# A minibinder for a DUF1569 domain-containing protein

The target, a DUF1569 domain-containing protein from the Bacteroidota/Chlorobiota group: MSGGATGFFHYHFSDRNNAKRVLNFSNLQEALNELDKIEKAAELQIAGDWSLYQNLIHCTQSIEFSLLGYPENKPKLFQNTIGKLVFHKFEGQGYMRHNRNEPIPKAPEIIKNGDIKEAFTKLRKTISDFEKFQGNLAPHFAYGVLTKAEYTKAHAFHLADHFSAMDYKI

The starting binder: MTREEEHRRAARAFLREVERARSPEAEGRAAVRLLRKVMEIEGDDSPETRADLREFLRVYIDDERLVDRFMALL

Predicted complex (target, then binder):
């Protein structure tokens, strides 16, 4: 009879966010490597309501806002308690799970289908811009103020979660 | 005590409880205590706020039936 303390949390595992695979990134280079594979893939399958284009542009927006400022932030108290607790949990486990088809609050709407080649190019450039950036990063809309190292993890986790909804055969 | 101090105290208490939890139900009860305190401090029970609290529960609890039960306690 199972139910001992050792297996308790792992026994209750489920894939609530409809991911097609398990994907974990420790850094943004791993995300770039996976992005290359996705772009070259044949027969890409994507879970959820968002197209490939929408996923790529949403990820781009998230990273751009870390440089420029988010359009709307959660209240400071949310950021300093709920937000930090969530980030702490993700940091400890090495990945996140979230509602992947929820837009960033007040972000520009994203058309369903646009120029895919341009979208891949833009996401790569945006990741590069973030990595090279040496100034003051804007507070994350949910987590609040993060260091560059913490933001790198946050972006890596977010990219991994979106890419985990995508599967392909090579 | 300021609202910020109340939030920090509640967050620290939650972290201690979760570290000692031995079941998803115990983690969920710890989360409910935290989230009730957050709602009390902010005075906010809007649908938008409740959606955010549900996502917080999902960070710790994989079982949707358990999430539903805990949301009902808020």
């Amino acid at each position: 009879m199972s139910g001992g303390a050792t297996g308790f949390f792992h026994y209750h595992f489920s894939d609530r966010n409809n991911a097609k695979r398990v994907l974990n990134f420790s850094n943004l280079q791993e995300a770039l490597n996976e992005l290359d594979k996705i772009e070259k893939a044949a027969e890409l399958q994507i879970a959820g309501d968002w197209s490939l284009y929408q996923n790529l542009i949403h990820c781009t927006q998230s990273i751009e806002f870390s440089l420029l400022g988010y359009p709307e932030n959660k209240p400071k108290l949310f950021q300093n308690t709920i937000g930090k607790l969530v980030f702490h949990k993700f940091e400890g486990q090495g990945y996140m799970r979230h509602n992947r088809n929820e837009p960033i609050p007040k972000a520009p709407e994203i058309i369903k289908n646009g120029d895919i080649k341009e979208a891949f190019t833009k996401l790569r450039k945006t990741i590069s811009d973030f990595e090279k950036f040496q100034g003051n990063l804007a507070p994350h809309f949910a987590y609040g103020v993060l260091t560059k190292a913490e933001y790198t993890k946050a972006h890596a986790f977010h990219l991994a979660d979106h890419f985990s909804a995508m599967d392909y055969k090579i | 005590m300021t609202r910020e101090e109340e939030h920090r105290r509640a967050a620290r208490a939650f972290l201690r409880e979760v570290e000692r939890a031995r079941s998803p139900e115990a983690e969920g009860r710890a989360a409910v205590r935290l989230l009730r305190k957050v709602m009390e401090i902010e005075g906010d029970d809007s649908p938008e706020t409740r959606a955010d609290l549900r996502e917080f529960l999902r960070v710790y609890i994989d079982d949707e039936r358990l999430v539903d039960r805990f949301m009902a306690l808020l």

All structures and outcomes here are computed predictions, untested by experiment.

## The binder's third helix

Round 1 combined Ser23Val, at a loop position with no stable target contact, with Tyr60Glu, replacing a ring that lay against the target's Lys89. Predicted binding deteriorated sharply from the starting design, and no reliable pose emerged. Glutamate might pair with lysine, but it probably covers the hydrocarbon part of that side chain poorly.

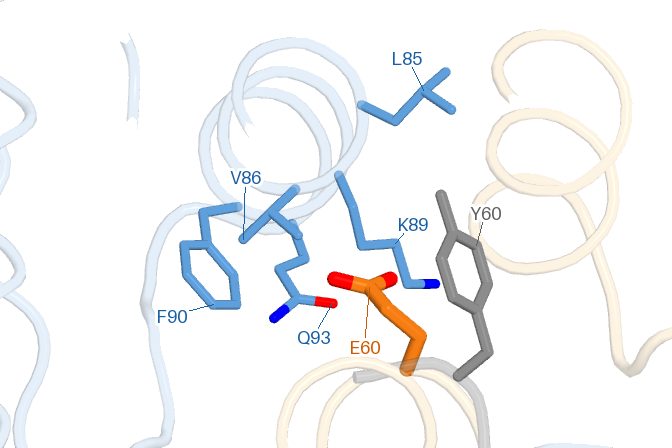
Tyr60Glu near the target's Leu85 and Lys89, with the old side chain gray, the new one orange and target residues blue. Dashes in these pictures mark polar contacts in a single prediction; the text follows the consensus of the predictions, so the two can differ.

Round 2 paired Phe56His with Tyr60Trp. Phe56 had rested on the target's Ile82, Leu85 and Val86, and Tyr60 on its Lys89. The prediction placed the pair far below the running best, without a convincing pose. Histidine may be too polar for that greasy patch, or tryptophan too bulky.

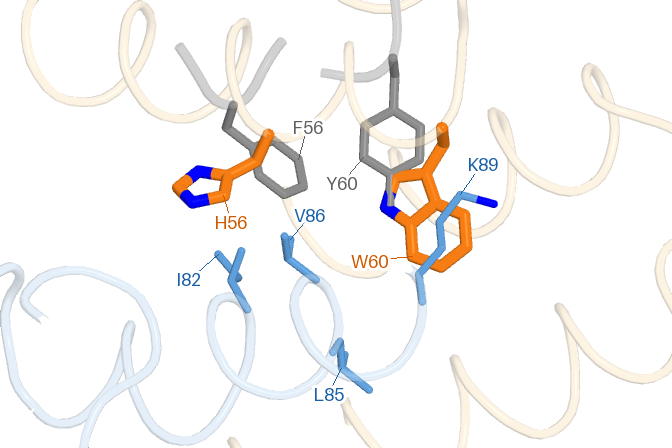
Phe56His and Tyr60Trp beside the target's Ile82, Leu85, Val86 and Lys89.

Round 3 tried Pro24Met, at a helix 2 position out of contact, and Glu55Gln, where glutamate grazed the target's Asn99. The binding outlook was likely neutral. The pose shifted, but Met24 made no lasting contact and Gln55 only brushed the target's Phe13, suggesting that the charge at 55 mattered little.

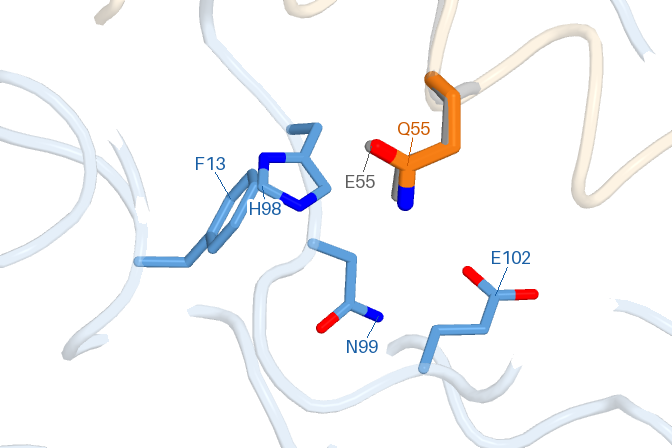
Glu55Gln near the target's Phe13 and Asn99.

Round 4 replaced the same lightly engaged glutamate through Glu55Tyr alone. This binder was predicted to bind more strongly and became the running best. In a shifted pose, Tyr55 packed against the target's Val86 and hydrogen-bonded to its Arg97 backbone, while binder His7 lost a hydrogen bond to the target's Thr81. Tyrosine probably suited the spot by offering both a packing surface and a hydroxyl that reached the loop.

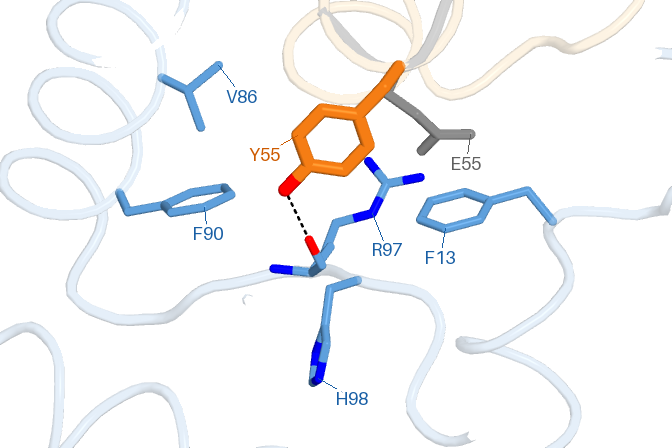
Glu55Tyr among the target's Val86, Phe90, Arg97 and His98.

## Helix 1 and helix 3 against the target

Round 5 introduced Leu15Tyr and Val59Trp. Leu15, in helix 1, had touched the target's Leu85, and Val59 its Val86, Lys89 and Phe90. Modelled binding fell steeply from the running best, and the binder could not be placed reliably. Either large ring may have crowded an already close fit.

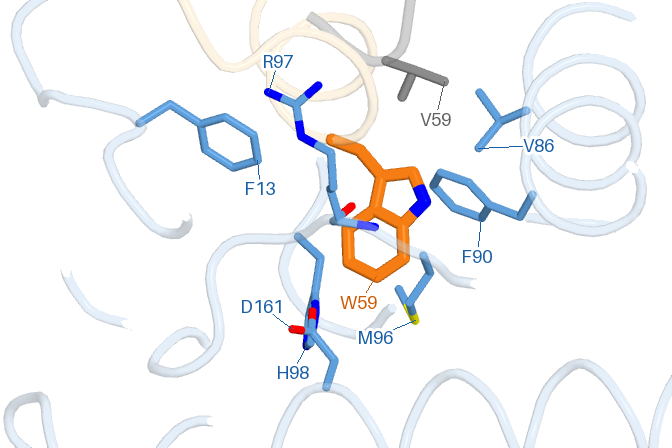
Val59Trp near the target's Val86, Phe90 and Arg97.

Round 6 joined His7Ser, removing a ring from the target's Leu77 and Thr81, with Glu40Arg, at a helix 2 position out of contact. The pair was predicted to surpass the running best and was carried forward. Ser7 only skimmed the target, and Arg40 stayed clear. However, the pose shifted, bringing binder Leu15, Leu34 and Val38 onto the target's His88, Leu85 and Thr81, respectively. The smaller serine may have let the helices settle, though neither substitution was tested alone.

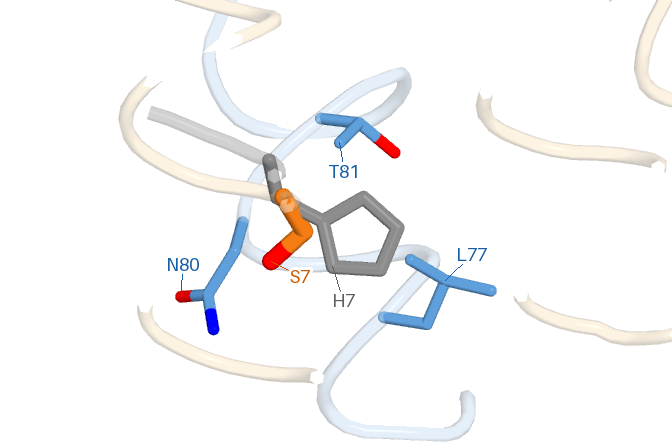
His7Ser beside the target's Leu77, Asn80 and Thr81.

Round 7 made Leu15Phe and Tyr55Arg. Leu15 lay on the target's Leu85 and His88, while Tyr55 now touched its Phe9, Phe13 and Val86 and kept the backbone hydrogen bond. The binding outlook was strongly negative, with no trustworthy pose. Arginine may have fitted those nonpolar neighbours poorly, and a ring at 15 may again have been too large.

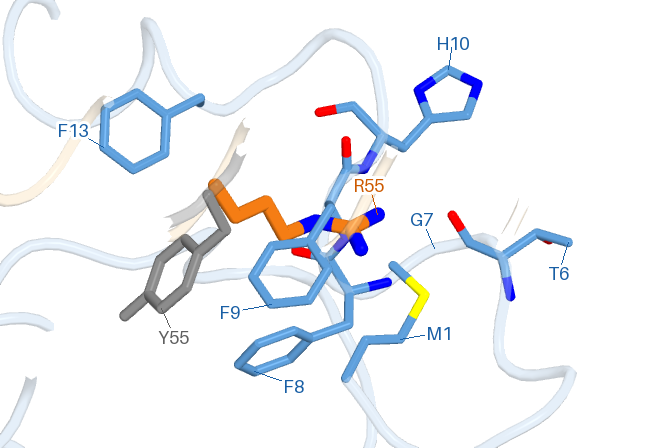
Tyr55Arg near the target's Phe9, His10 and Phe13.

Round 8 combined Tyr55Val, removing that same ring, with Asp52Trp. Asp52 had formed a salt bridge with the target's Lys74 and touched its Phe78. The variant was expected to bind far less strongly. Trp52 reached the target's Phe78, Phe141, Ala142 and Tyr143, but Val55 made only glancing contacts, and in the shifted pose binder Leu15 and Leu34 left the target's His88 and Leu85. The new aromatic packing apparently could not offset the losses.

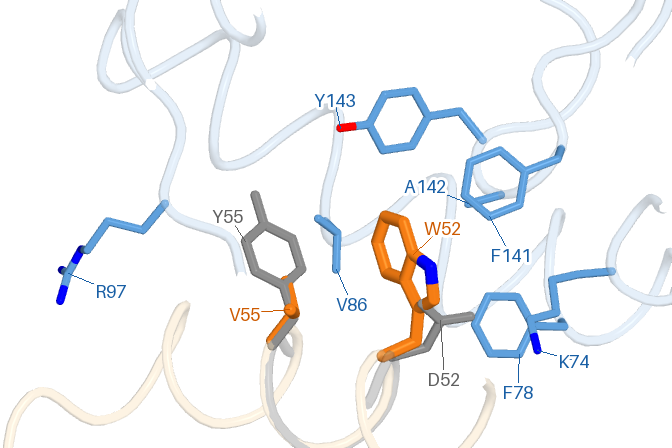
Asp52Trp and Tyr55Val with the target's Lys74, Phe78, Val86, Arg97 and Phe141.

## Around the target's Thr81 and Leu85

Round 9 tested Leu15Thr, at the contact with the target's Leu85 and His88, and Val38Asn, where valine met its Leu77 and Thr81. Predicted binding worsened greatly. Asn38 hydrogen-bonded to Thr81, but Thr15 scarcely reached Leu85, and binder Leu34 and Tyr60 lost their contacts with that leucine too. A new hydrogen bond was probably poor compensation for uncovering a hydrophobic surface.

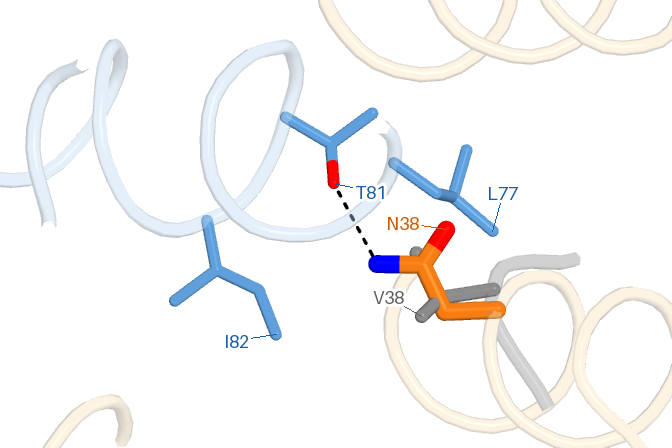
Val38Asn beside the target's Leu77, Thr81 and Ile82.

Round 10 changed the same valine through Val38Thr and added Tyr60Gln. By then Tyr60 packed on the target's Leu85 and Lys89 and hydrogen-bonded to the Leu85 backbone. The modelled result fell well below the running best. Thr38 moved onto the target's Ile82, Gln60 only grazed the old tyrosine site, and binder Val59 left the target's Val86. Every replacement of Tyr60 had now fared badly, suggesting that its ring and hydroxyl fitted closely, although each came with a second substitution.

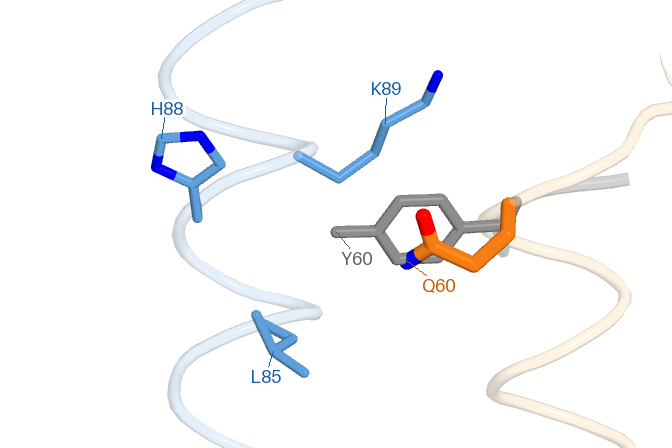
Tyr60Gln near the target's Leu85, His88 and Lys89.

Round 11 paired Phe14Met with Asp62Glu. Phe14 had touched the target's Leu85, and Asp62, in a loop, formed a salt bridge with its Arg97. The outlook for binding was heavily unfavorable. Neither new residue held a contact, and binder Ala11 also left Leu85. Both changes were chemically conservative, so shape and reach probably mattered.

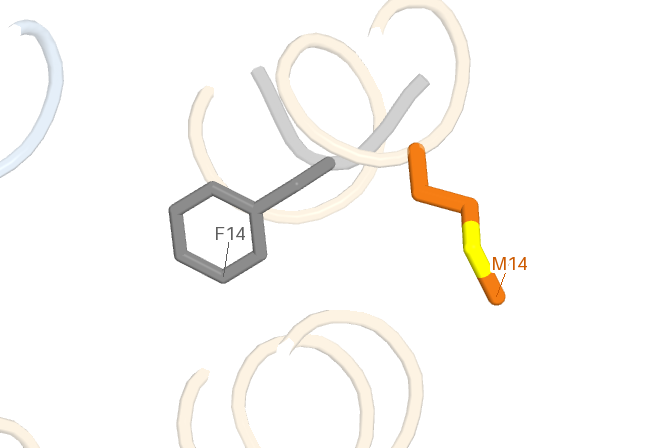
Phe14Met, with no target residue close enough to draw.

Round 12 brought in Ala11Arg, where alanine met the target's Leu85, and Leu53Tyr, where leucine just reached its Ile82. The pair was predicted to bind more strongly and became the running best. Arg11 lay along the target's Asn80, Thr81, Lys84 and Leu85 and hydrogen-bonded to the Asn80 backbone, while Tyr53 packed on Ile82. Binder Ser7 gained packing on the target's Asn80, though Tyr55 and Tyr60 lost theirs on its Val86 and Leu85, respectively. Both longer side chains plausibly filled unused space, but their contributions could not be separated.

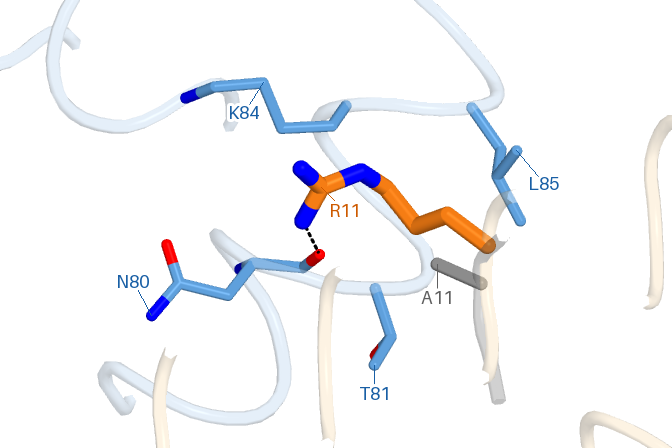
Ala11Arg along the target's Asn80, Thr81, Lys84 and Leu85.

Round 13 tried Glu4Gln and Phe14Leu in helix 1. Glu4 had brushed the target's Asn80, and Phe14 still rested on its Leu85. Computed binding dropped markedly. Neither replacement kept a contact, and as the pose shifted, binder Ser7 and Arg11 lost Asn80. Binder Val18 reached Leu85, apparently to little benefit. As with methionine, the result hinted that position 14 needed the ring's shape as well as hydrophobicity.

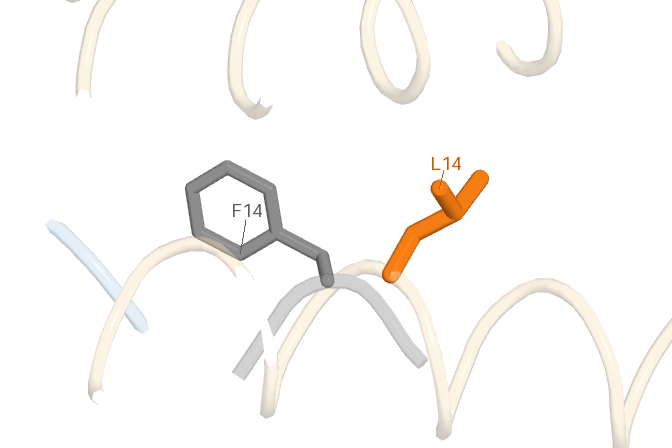
Phe14Leu, with no target residue near enough to show.

## The edges of the interface

Round 14 made Arg58Glu alone, at a helix 3 position that by now had no persistent target contact. The prediction put it about level with the running best, which was retained. Glu58 packed against the target's Tyr11 and Phe13, perhaps gaining little because a carboxylate is a poor partner for aromatic faces.

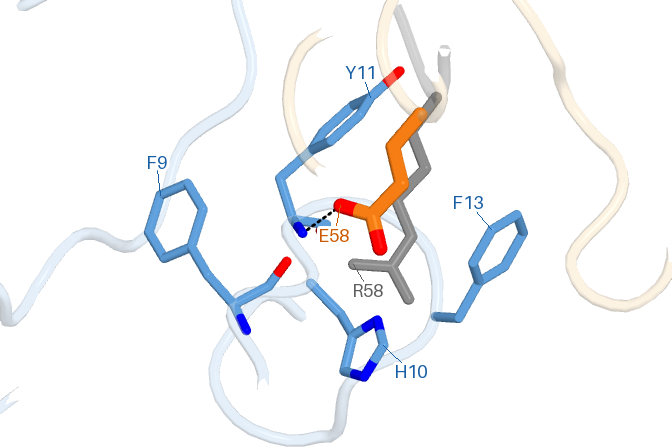
Arg58Glu near the target's Tyr11 and Phe13.

Round 15 repeated Arg58Glu with Ile41Lys, where isoleucine touched the target's Leu77. The binding outlook was again likely neutral, and neither was kept. Glu58 made the same contacts and Lys41 still met Leu77, presumably through the hydrocarbon part of its chain.

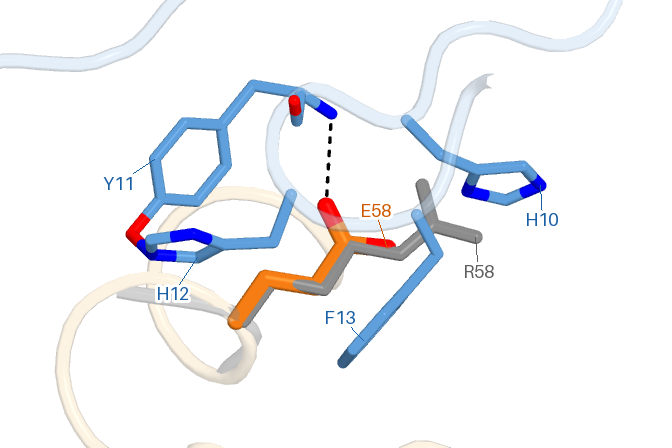
Arg58Glu beside the target's Tyr11, His12 and Phe13.

Round 16 tested Glu64Trp, at a helix 4 position out of contact. The variant was expected to bind about as strongly and was not adopted. Some packing elsewhere changed, but Trp64 found no stable partner, which probably left its large surface unused.

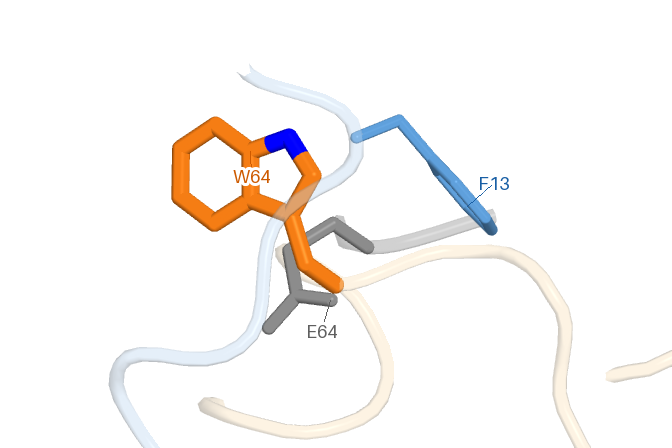
Glu64Trp with the target's Phe13.

Round 17 combined Glu42Leu, where glutamate touched the target's Leu77, with Asp52Ala, removing the salt bridge to its Lys74. Predicted binding held roughly steady, and the running best stood. Leu42 packed on the target's Pro75 and Leu77, and Ala52 on its Phe9 and Phe78. Binder Glu48 took over the salt bridge, which may explain why Asp52 could be spared.

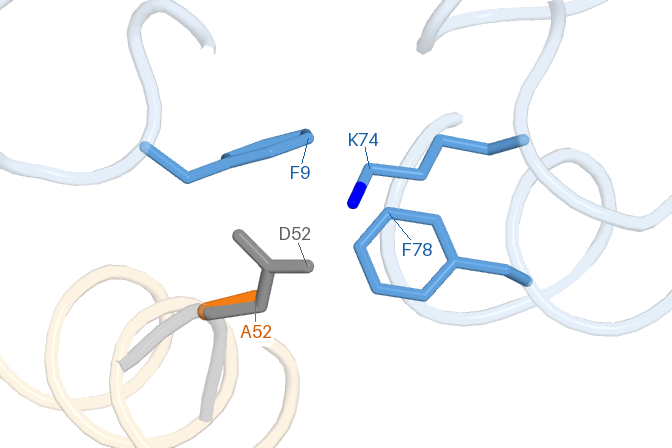
Asp52Ala near the target's Phe9, Lys74 and Phe78.

## What the target wants

The best design came from round 12 and carried His7Ser, Ala11Arg, Glu40Arg, Leu53Tyr and Glu55Tyr. It was predicted to bind far better than the start, with a confidently modelled interface.

Its sequence: MTREEESRRARRAFLREVERARSPEAEGRAAVRLLRKVMRIEGDDSPETRADYRYFLRVYIDDERLVDRFMALL

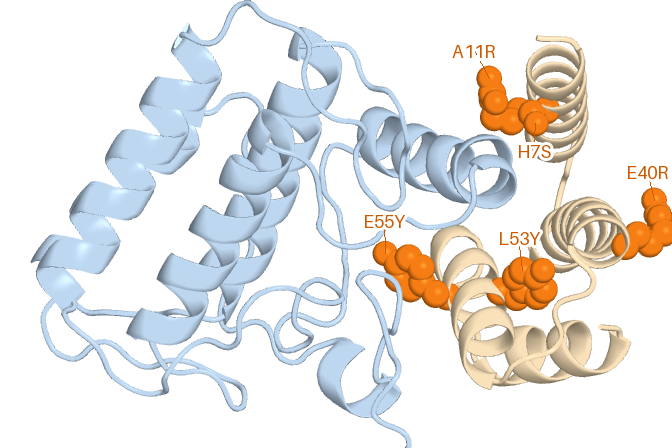
The final complex, with the target pale blue, the binder pale orange and side chains that differ from the start as orange spheres.

The predictions favor close, largely hydrophobic coverage of the target's helical stretch from Leu77 to Phe90, especially Leu85. Binder Phe14, Leu15, Leu34 and Phe56 met that leucine, Val38 covered the target's Thr81, and Val59 its Val86, Lys89 and Phe90.

Around this core, they favor side chains that both pack and hydrogen-bond to the target's backbone: binder Arg11 to Asn80, Tyr60 to Leu85 and Tyr55 to Arg97. Tyr55 was the only gain isolated by a single substitution. A small residue at binder position 7 and tyrosine at 53 also accompanied predicted gains. At the rim, binder Asp52 and Asp62 finally paired with the target's Lys74 and Arg16, while binder positions 41, 42, 52, 58 and 64 tolerated some change.

The predictions disfavor polar residues at binder positions 15, 38 and 56, large rings at 15 and 59, and replacing Phe14, Tyr55 or Tyr60. These cautions all come from paired substitutions, so each is an inference about the individual position.